The target is an HNH endonuclease domain protein from Clostridium.

Target sequence: MCSCKDKRYKEEDKYKKDTKEKQFYSSEEWSIMRDKAKDKYKGIDIYSYYVLGIIEYGQTVHHIEPIKKNWNKRLDINNLIYLTESNHKKLHYRMDHGEEQEVIKELYELIKKFEKEMIN

Starting nanobody binder: QLQLVESGGGLVQAGGSMRLSCAASRNIGNLLMGWHRQAPGKQRELVAKILADITLYADSVKGRFTISRDNTKNTVYLQMNSLKVEDTAVYYCAAYEPGLDKTYWGQGTQVTVSS

Computed backbone of the complex, before any changes:
């Protein structure tokens, strides 16, 4: 159990990390990488295509490995996937409820398949 | 199952044009459709792909060939312009079905470009 001083340091650290994350998502660098991810996937949600068997156009860019756990991959094109808002929310729910590593593995496998089929 | 039937091949002079058609036995709206070709003694190679409105071409045919489709006719086309002797090959239609992870192939149609 934390003392009051230990609890205060943890809350200040969380505030700094949340502010850093908010500043990142507002950054020019993120805007550029978001556009690059959309262009890589041709605007398609590849989870819908490979898993659901339908063509849907995405709306948001998802970090496959969360930036809170791997900050160094925040601008890595290979850590980005383009998703519909619906799939984005569903995958986040799974990641938050004990399936994080399974979702990460699944999404990396979809990216490899897309690159083989649509880029080569 | 999906059946693909190519047509439109034949003999054409270099610099000429030709349009290939690929008729599918069912709806192709969700499928990755494509054209490949195989010249004598060579490996089959990608020519063009289309998924929805997204097209992709081999470097050797960019600017000369156009892939298109008409979903109401379940048909994919390859418009070939400025043909070269090097374009001589059997041209194959392909369809990839993502739910089954399966590629279907047509029987092929011969294109021969004479100098």
């Amino acid at each position: 159990m934390c003392s009051c001083k230990d609890k205060r340091y943890k809350e200040e650290d969380k505030y700094k990390k949340d502010t850093k994350e908010k500043q990142f998502y507002s950054s020019e660098e993120w805007s550029i990488m978001r556009d690059k991810a959309k262009d890589k996937y041709k605007g398609i949600d590849i989870y819908s295509y490979y898993v659901l068997g339908i063509i849907e156009y995405g709306q948001t860019v998802h970090h496959i490995e969360p930036i809170k756990k791997n900050w160094n991959k925040r601008l890595d094109i290979n850590n980005l996937i383009y998703l519909t808002e619906s799939n984005h929310k569903k995958l986040h729910y799974r990641m938050d409820h004990g399936e994080e590593q399974e979702v990460i593995k699944e999404l990396y496998e979809l990216i490899k398949k897309f690159e083989k089929e649509m880029i080569n | 199952q999906l059946q693909l039937v190519e047509s439109g091949g034949g003999l054409v002079q270099a610099g000429g044009s030709m349009r290939l058609s690929c008729a599918a036995s069912r709806n192709i709206g969700n499928l990755l459709m494509g054209w490949h070709r195989q010249a004598p003694g060579k490996q089959r190679e990608l020519v063009a792909k289309i998924l929805a409105d997204i097209t992709l071409y081999a470097d050797s045919v960019k600017g000369r060939f156009t892939i298109s489709r008409d979903n109401t006719k379940n048909t994919v086309y390859l418009q070939m312009n400025s043909l070269k002797v090097e374009d001589t090959a059997v041209y194959y239609c392909a369809a990839y079905e993502p739910g089954l992870d399966k590629t279907y192939w047509g029987q092929g149609t011969q294109v021969t470009v004479s100098s």

Every structure and binding outcome here is a computed prediction, and nothing has been measured.

What happens when the binder changes Asn30 to Gly in CDR1 and Ala52 to Asp in CDR2? Predicted affinity is about the same. Position 30 only grazes the target with either residue. Asp52 trades alanine's packing on target Ile55 for a hydrogen bond to target Tyr57, plausibly an even exchange. The starting design remains the best design so far.

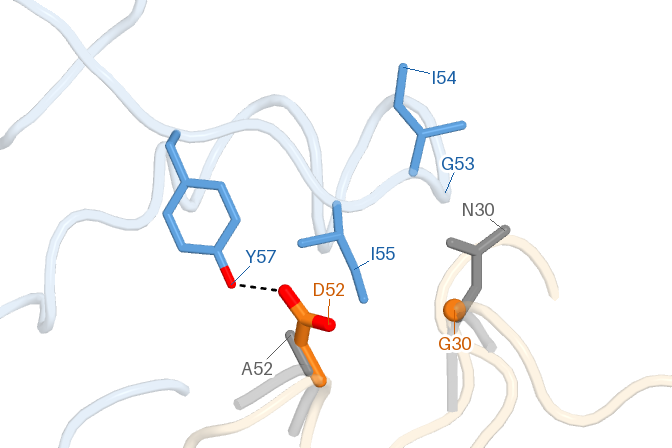
Asn30 to Gly and Ala52 to Asp, with old side chains gray, new ones orange, and target Gly53, Ile54, Ile55 and Tyr57 blue. Throughout, dashed lines are the polar contacts of just the one model drawn; a bond that most other predictions lack is treated as absent in the text.

How does the binder respond to Pro98 to Trp in CDR3? Predicted affinity is far lower, and the change is dropped. Proline rests against Tyr49 in a target helix, whereas the mutant cannot be placed reliably. The large indole may not fit, or the loop may need proline's rigidity.

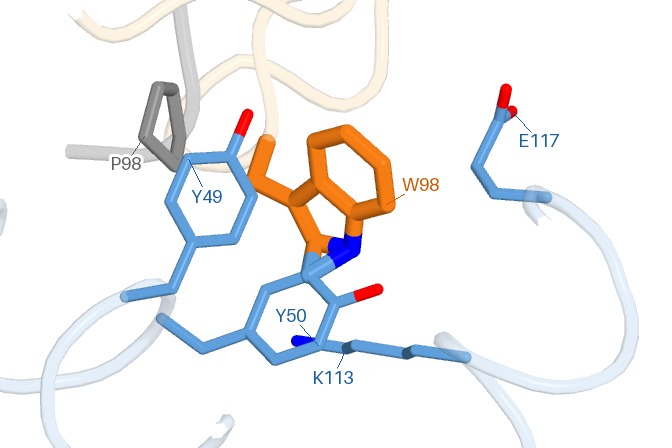
Pro98 to Trp, with target Tyr49, Tyr50, Lys113 and Glu117.

What about Asn30 to Tyr together with Thr103 to Leu in CDR3? The pair is predicted to destabilize the complex and is set aside. Beforehand, binder Asn30 skims the target and Thr103 has no lasting contact. The mutant's binding position is uncertain, so contacts cannot tell us which change is responsible.

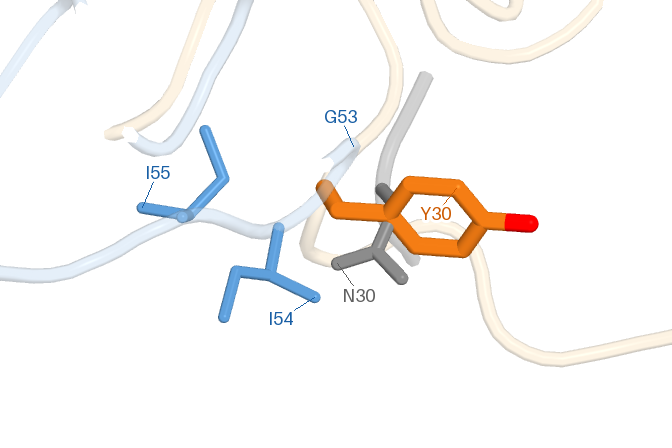
Asn30 to Tyr, with target Gly53, Ile54 and Ile55.

What follows from Ala52 to Val and Leu56 to Lys, both in CDR2? Predicted affinity hardly moves, and neither is kept. Valine lies against target Ile55 as alanine does. Lys56 gives up leucine's contact with target Met118 but hydrogen bonds to the backbone of target Lys116 and Asn120. Nearby, binder Ile54 picks up Met118, while binder Leu51 loses target Ile55. These gains and losses may cancel.

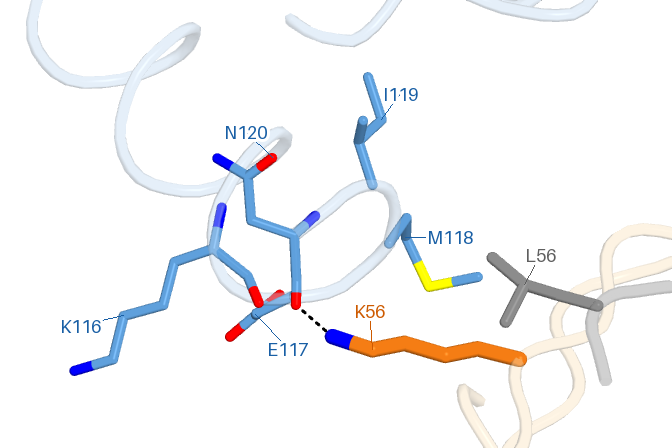
Leu56 to Lys, with target Lys116, Glu117, Met118, Ile119 and Asn120.

How does a mutant with Ile54 to Gln in CDR2 and Pro98 to Tyr fare? Its predicted affinity is much lower, so the starting design stays. Binder Ile54 normally sits against target Lys42 and Ile44, but this mutant yields no dependable arrangement. An aromatic ring at 98 is again a suspect, although the polar glutamine could also contribute.

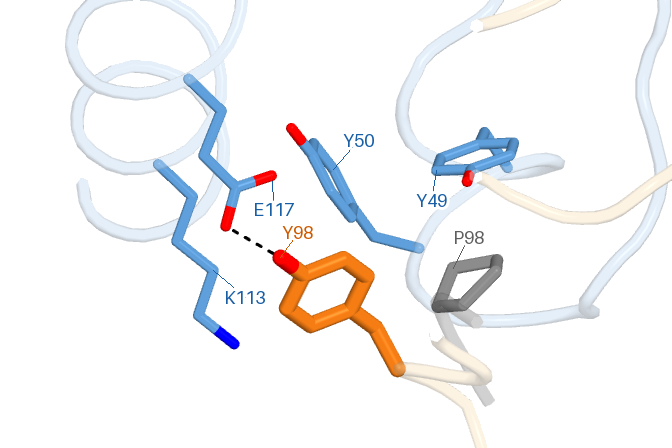
Pro98 to Tyr, with target Tyr49, Tyr50, Lys113 and Glu117.

What does Gly29 to Arg do in CDR1? It is predicted to stabilize the complex, making this the best design so far. Arginine, like glycine, only brushes target Ile55. However, binder Asn30 now packs against target Ile54 and hydrogen bonds to the Ile55 backbone, and binder Asp101 no longer lies near the like charge of target Glu117. The benefit seems indirect: replacing a flexible glycine may settle CDR1 against the target loop.

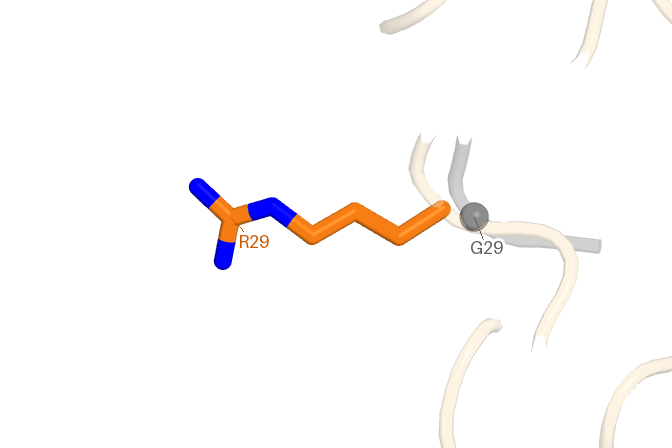
Gly29 to Arg, with no target residue near enough to be drawn.

With Arg29 in place, what comes of Asn30 to Met and Asp53 to Ile in CDR2? Predicted affinity is lower, and both are discarded. Met30 lies against target Ile54 and Ile55 but lacks asparagine's hydrogen bond to the backbone. Position 53 scarcely reaches target Tyr57 either way. The lost bond is a likely cause, though the changes are not tested separately.

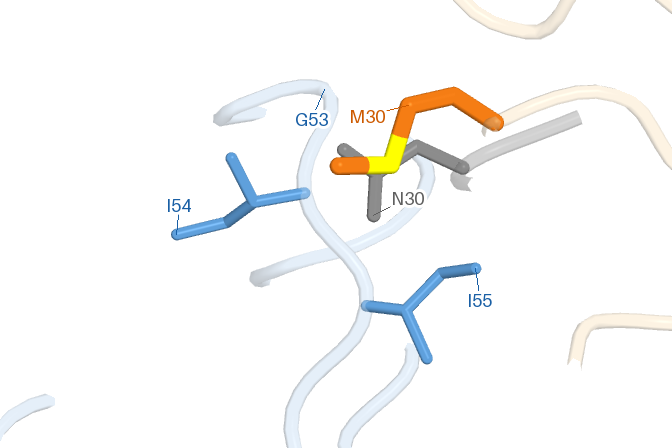
Asn30 to Met, with target Gly53, Ile54 and Ile55.

What is the effect of Leu32 to Thr in CDR1 with Gly99 to Arg in CDR3? Predicted affinity is higher, and both join Arg29 in the best design so far. Thr32 exchanges leucine's packing on target Met118 for a hydrogen bond to target Tyr49. Where glycine makes only glancing contact, Arg99 packs against target Val51, presumably using its long hydrocarbon stem. Binder Asn30 also settles against target Gly53. Either change, or both, could supply the gain.

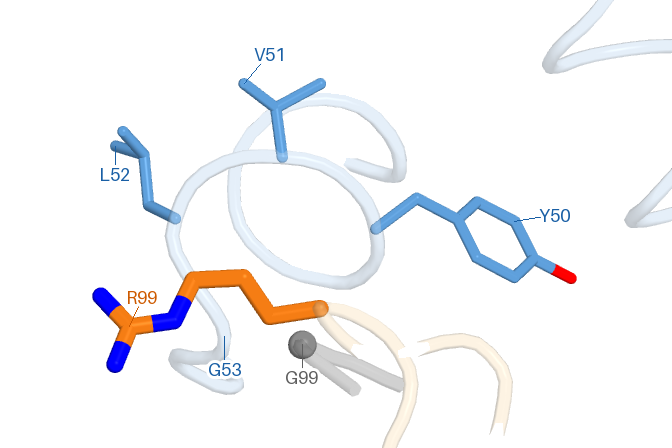
Gly99 to Arg, with target Tyr50, Val51, Leu52 and Gly53.

How does Leu51 to Lys in CDR2 compare? This change is predicted to destabilize the complex and is not kept. Leucine nestles among target Ile44, Tyr49, Ile55 and Met118. Lysine forms a salt bridge with target Glu117 but loses Met118, and binder Asn30 slips off target Gly53. The salt bridge probably cannot repay the cost of putting a charge in such hydrophobic surroundings.

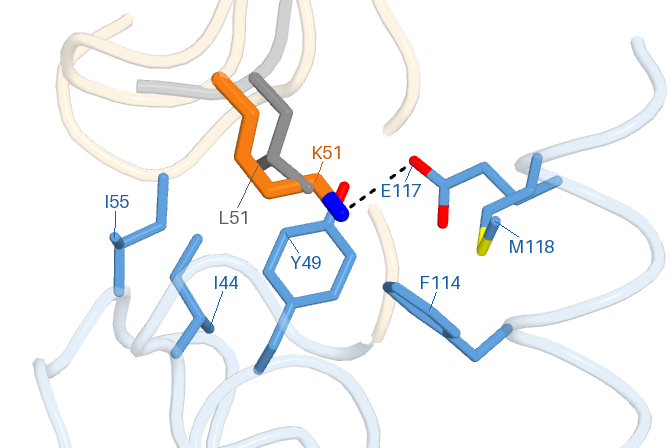
Leu51 to Lys, with target Ile44, Tyr49, Ile55, Phe114, Glu117 and Met118.

What if the binder changes Ile54 to Val? Predicted affinity is essentially unchanged, and isoleucine stays. The shorter valine holds on to target Lys42 while letting go of target Ile44 and Met118. This suggests that those contacts add little from this position, perhaps because binder Leu51 also covers both residues.

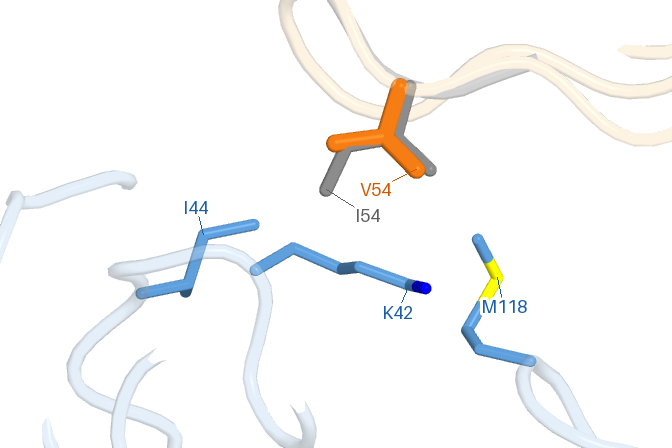
Ile54 to Val, with target Lys42, Ile44 and Met118.

Where do Arg29 to Asn and Tyr96 to Ala in CDR3 lead? They lead to lower predicted affinity, so neither carries forward. Tyr96 leans on target Glu117, while the small alanine loses that contact and merely grazes target Tyr49. Position 29 stays at the fringe, but binder Asn30 loses its packing on target Gly53. Both the missing ring and a shift in CDR1 could matter.

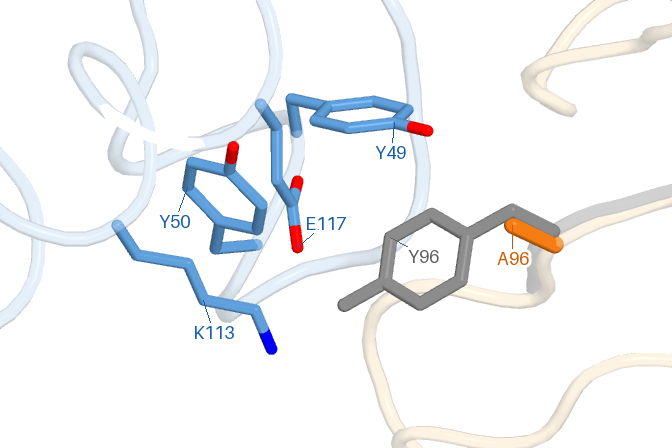
Tyr96 to Ala, with target Tyr49, Tyr50, Lys113 and Glu117.

What results from Asp101 to Lys in CDR3? The charge reversal is predicted to destabilize the complex, and aspartate is retained. Asp101 forms a salt bridge with Lys113 on a target helix. Lysine cannot pair with another positive charge and finds no steady partner, which likely accounts for the loss.

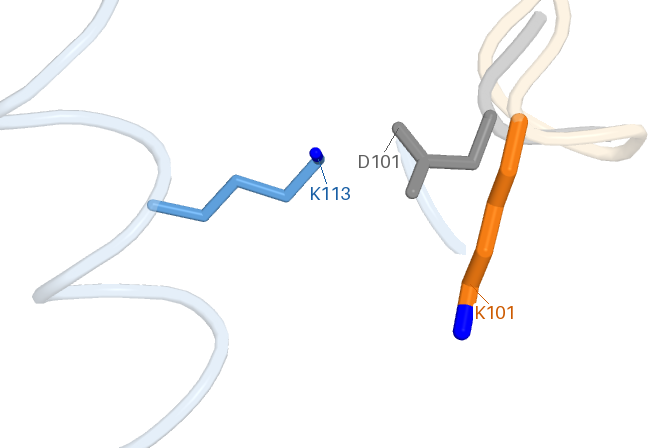
Asp101 to Lys, with target Lys113.

How do Leu51 to Trp and Tyr96 to Phe behave together? Predicted affinity is far lower, and the mutant is set aside. Trp51 reaches target Lys42 and Phe114 but leaves target Ile55, while Phe96 still rests on target Glu117. Binder Ile54 loses target Ile44, and binder Asp101 loses its salt bridge and sits near the negative Glu117. The pair appears to disturb the interface beyond the changed positions.

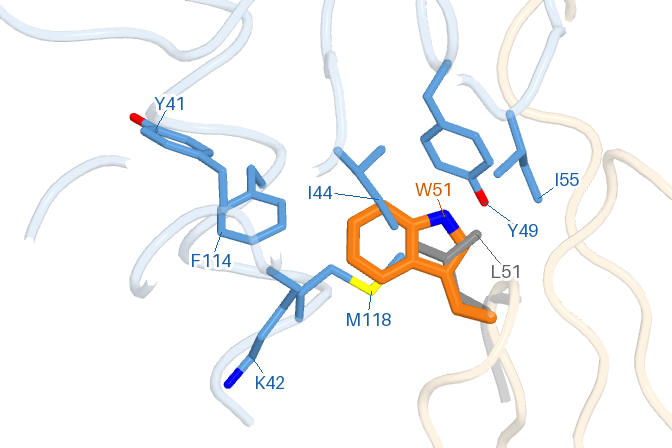
Leu51 to Trp, with target Lys42, Ile44, Tyr49, Ile55, Phe114 and Met118.

What happens with Thr32 to Tyr and Lys49 to Gly in CDR2? Together they are predicted to destabilize the complex greatly, and both are dropped. Tyr32 lies against target Glu117 instead of hydrogen bonding to target Tyr49. Glycine, having no side chain, cannot replace the bond from binder Lys49 to the Glu117 backbone. Losing these polar links may explain the result, and glycine could also loosen the binder's own backbone.

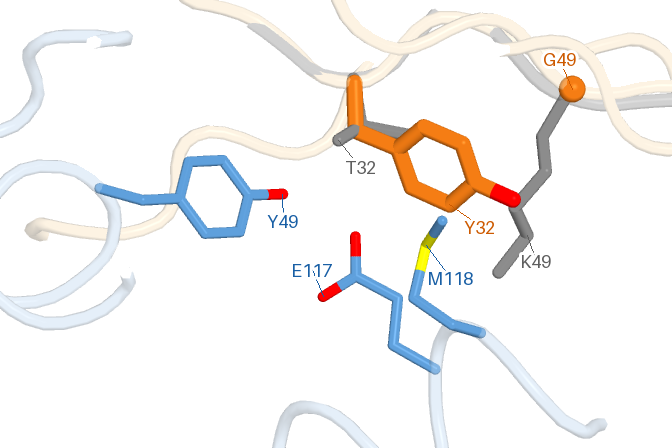
Thr32 to Tyr and Lys49 to Gly, with target Tyr49, Glu117 and Met118.

And what of Leu31 to Tyr in CDR1 with Pro98 to Leu? Predicted affinity is much lower, leaving the best design so far as it is. In that design, Leu31 hardly meets the target and Pro98 fits against target Tyr49 and Tyr50. The mutant has no trustworthy placement to interpret. Every replacement of Pro98 tried accompanies a large loss, hinting that its compact, rigid ring matters, though Tyr31 may share the blame here.

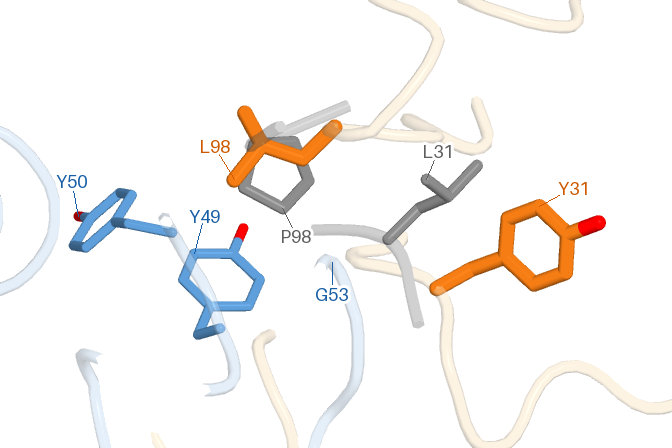
Pro98 to Leu and Leu31 to Tyr, with target Tyr49, Tyr50 and Gly53.

What does Leu51 to Trp do alone? Predicted affinity is lower, so leucine stays. Tryptophan keeps all of leucine's partners and adds target Lys42 and Phe114, but binder Asp101 ends up near the like charge of target Glu117. The bulky ring may strain the fit despite touching more surface. The loss is milder than with Tyr96 to Phe included, suggesting that the tyrosine hydroxyl helps, at least alongside Trp51.

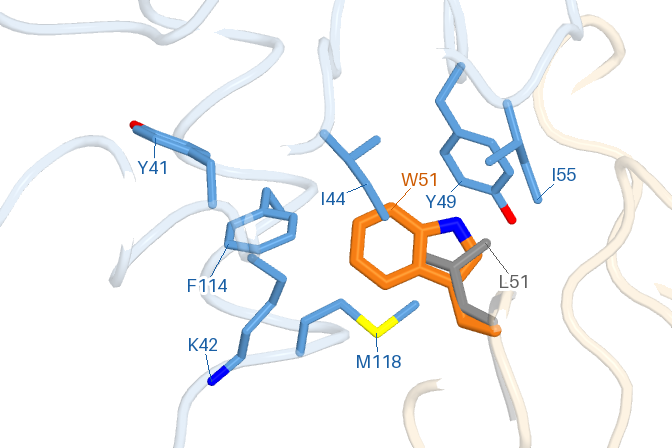
Leu51 to Trp, with target Lys42, Ile44, Tyr49, Ile55, Phe114 and Met118.

How does the binder fare with Thr32 to Leu and Ile54 to Met? Predicted affinity stays about level, and neither is adopted. Leu32 returns to target Met118 at the cost of the bond to target Tyr49. Met54 swaps target Ile44 for Phe114, and binder Tyr96 gains a hydrogen bond to target Lys113. Thr32 thus seems replaceable when Arg99 is present, although Met54 may be compensating.

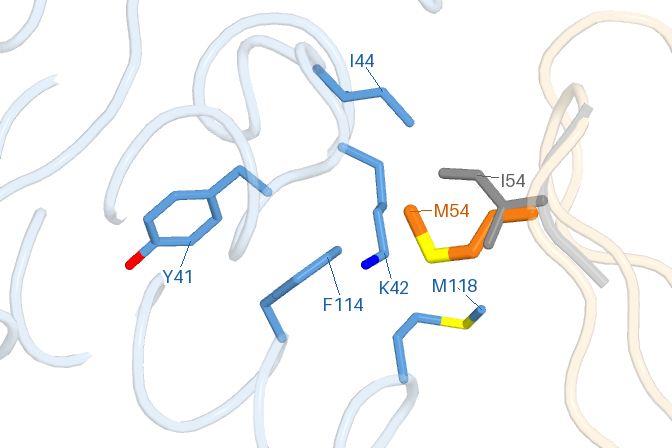
Ile54 to Met, with target Tyr41, Lys42, Ile44, Phe114 and Met118.

What does Ala52 to Trp bring? It is predicted to destabilize the complex, and alanine is kept. Tryptophan still touches target Ile55 and adds both packing and a hydrogen bond with target Tyr57, while binder Thr32 gains a bond to target Glu117. Yet binder Leu51 loses target Met118, and the salt bridge from binder Asp101 to target Lys113 breaks. The large ring may nudge the binder away from more valuable contacts.

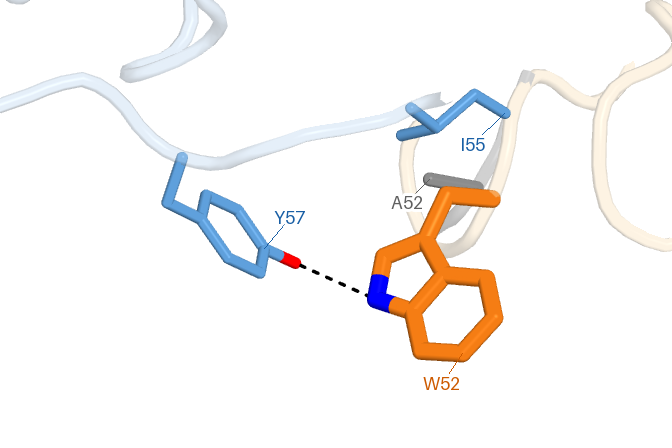
Ala52 to Trp, with target Ile55 and Tyr57.

The best design overall carries Gly29 to Arg, Leu32 to Thr and Gly99 to Arg. Its predicted affinity is far higher than that of the starting design, and its interface is modelled with moderate confidence.

Final sequence: QLQLVESGGGLVQAGGSMRLSCAASRNIRNLTMGWHRQAPGKQRELVAKILADITLYADSVKGRFTISRDNTKNTVYLQMNSLKVEDTAVYYCAAYEPRLDKTYWGQGTQVTVSS

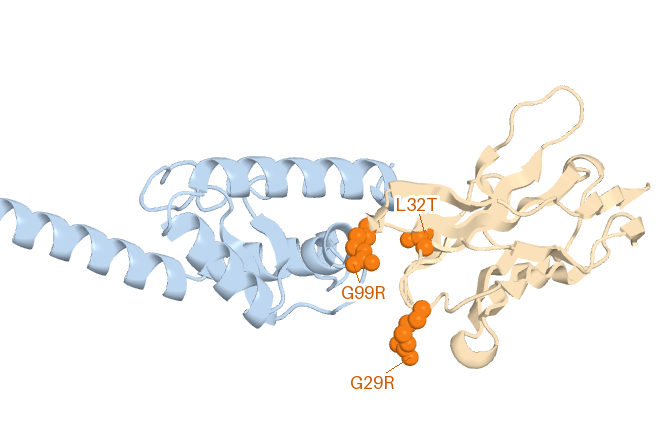
The final complex, with the target pale blue, the binder pale orange, and side chains that differ from the start as orange spheres.

Against this target, the predictions favor a medium-sized hydrophobic residue, Leu51, on the patch formed by target Ile44, Tyr49, Ile55 and Met118, and a compact Pro98 against target Tyr49 and Tyr50. Around these, they favor polar links: an acidic Asp101 for target Lys113, Asn30 for the backbone of target Ile55, and probably Lys49 for the backbone of target Glu117, with binder Tyr96 packed against that glutamate. Binder Arg29 appears to help indirectly, while Arg99 on target Val51 and Thr32 on target Tyr49 are favored as a pair.

Binder position 54 tolerates valine, or methionine alongside Leu32, and position 52 suits small side chains. The predictions argue against replacing Pro98, placing lysine at 51 or 101, or putting tryptophan at 51 or 52, where extra contacts come with disruption elsewhere in the interface.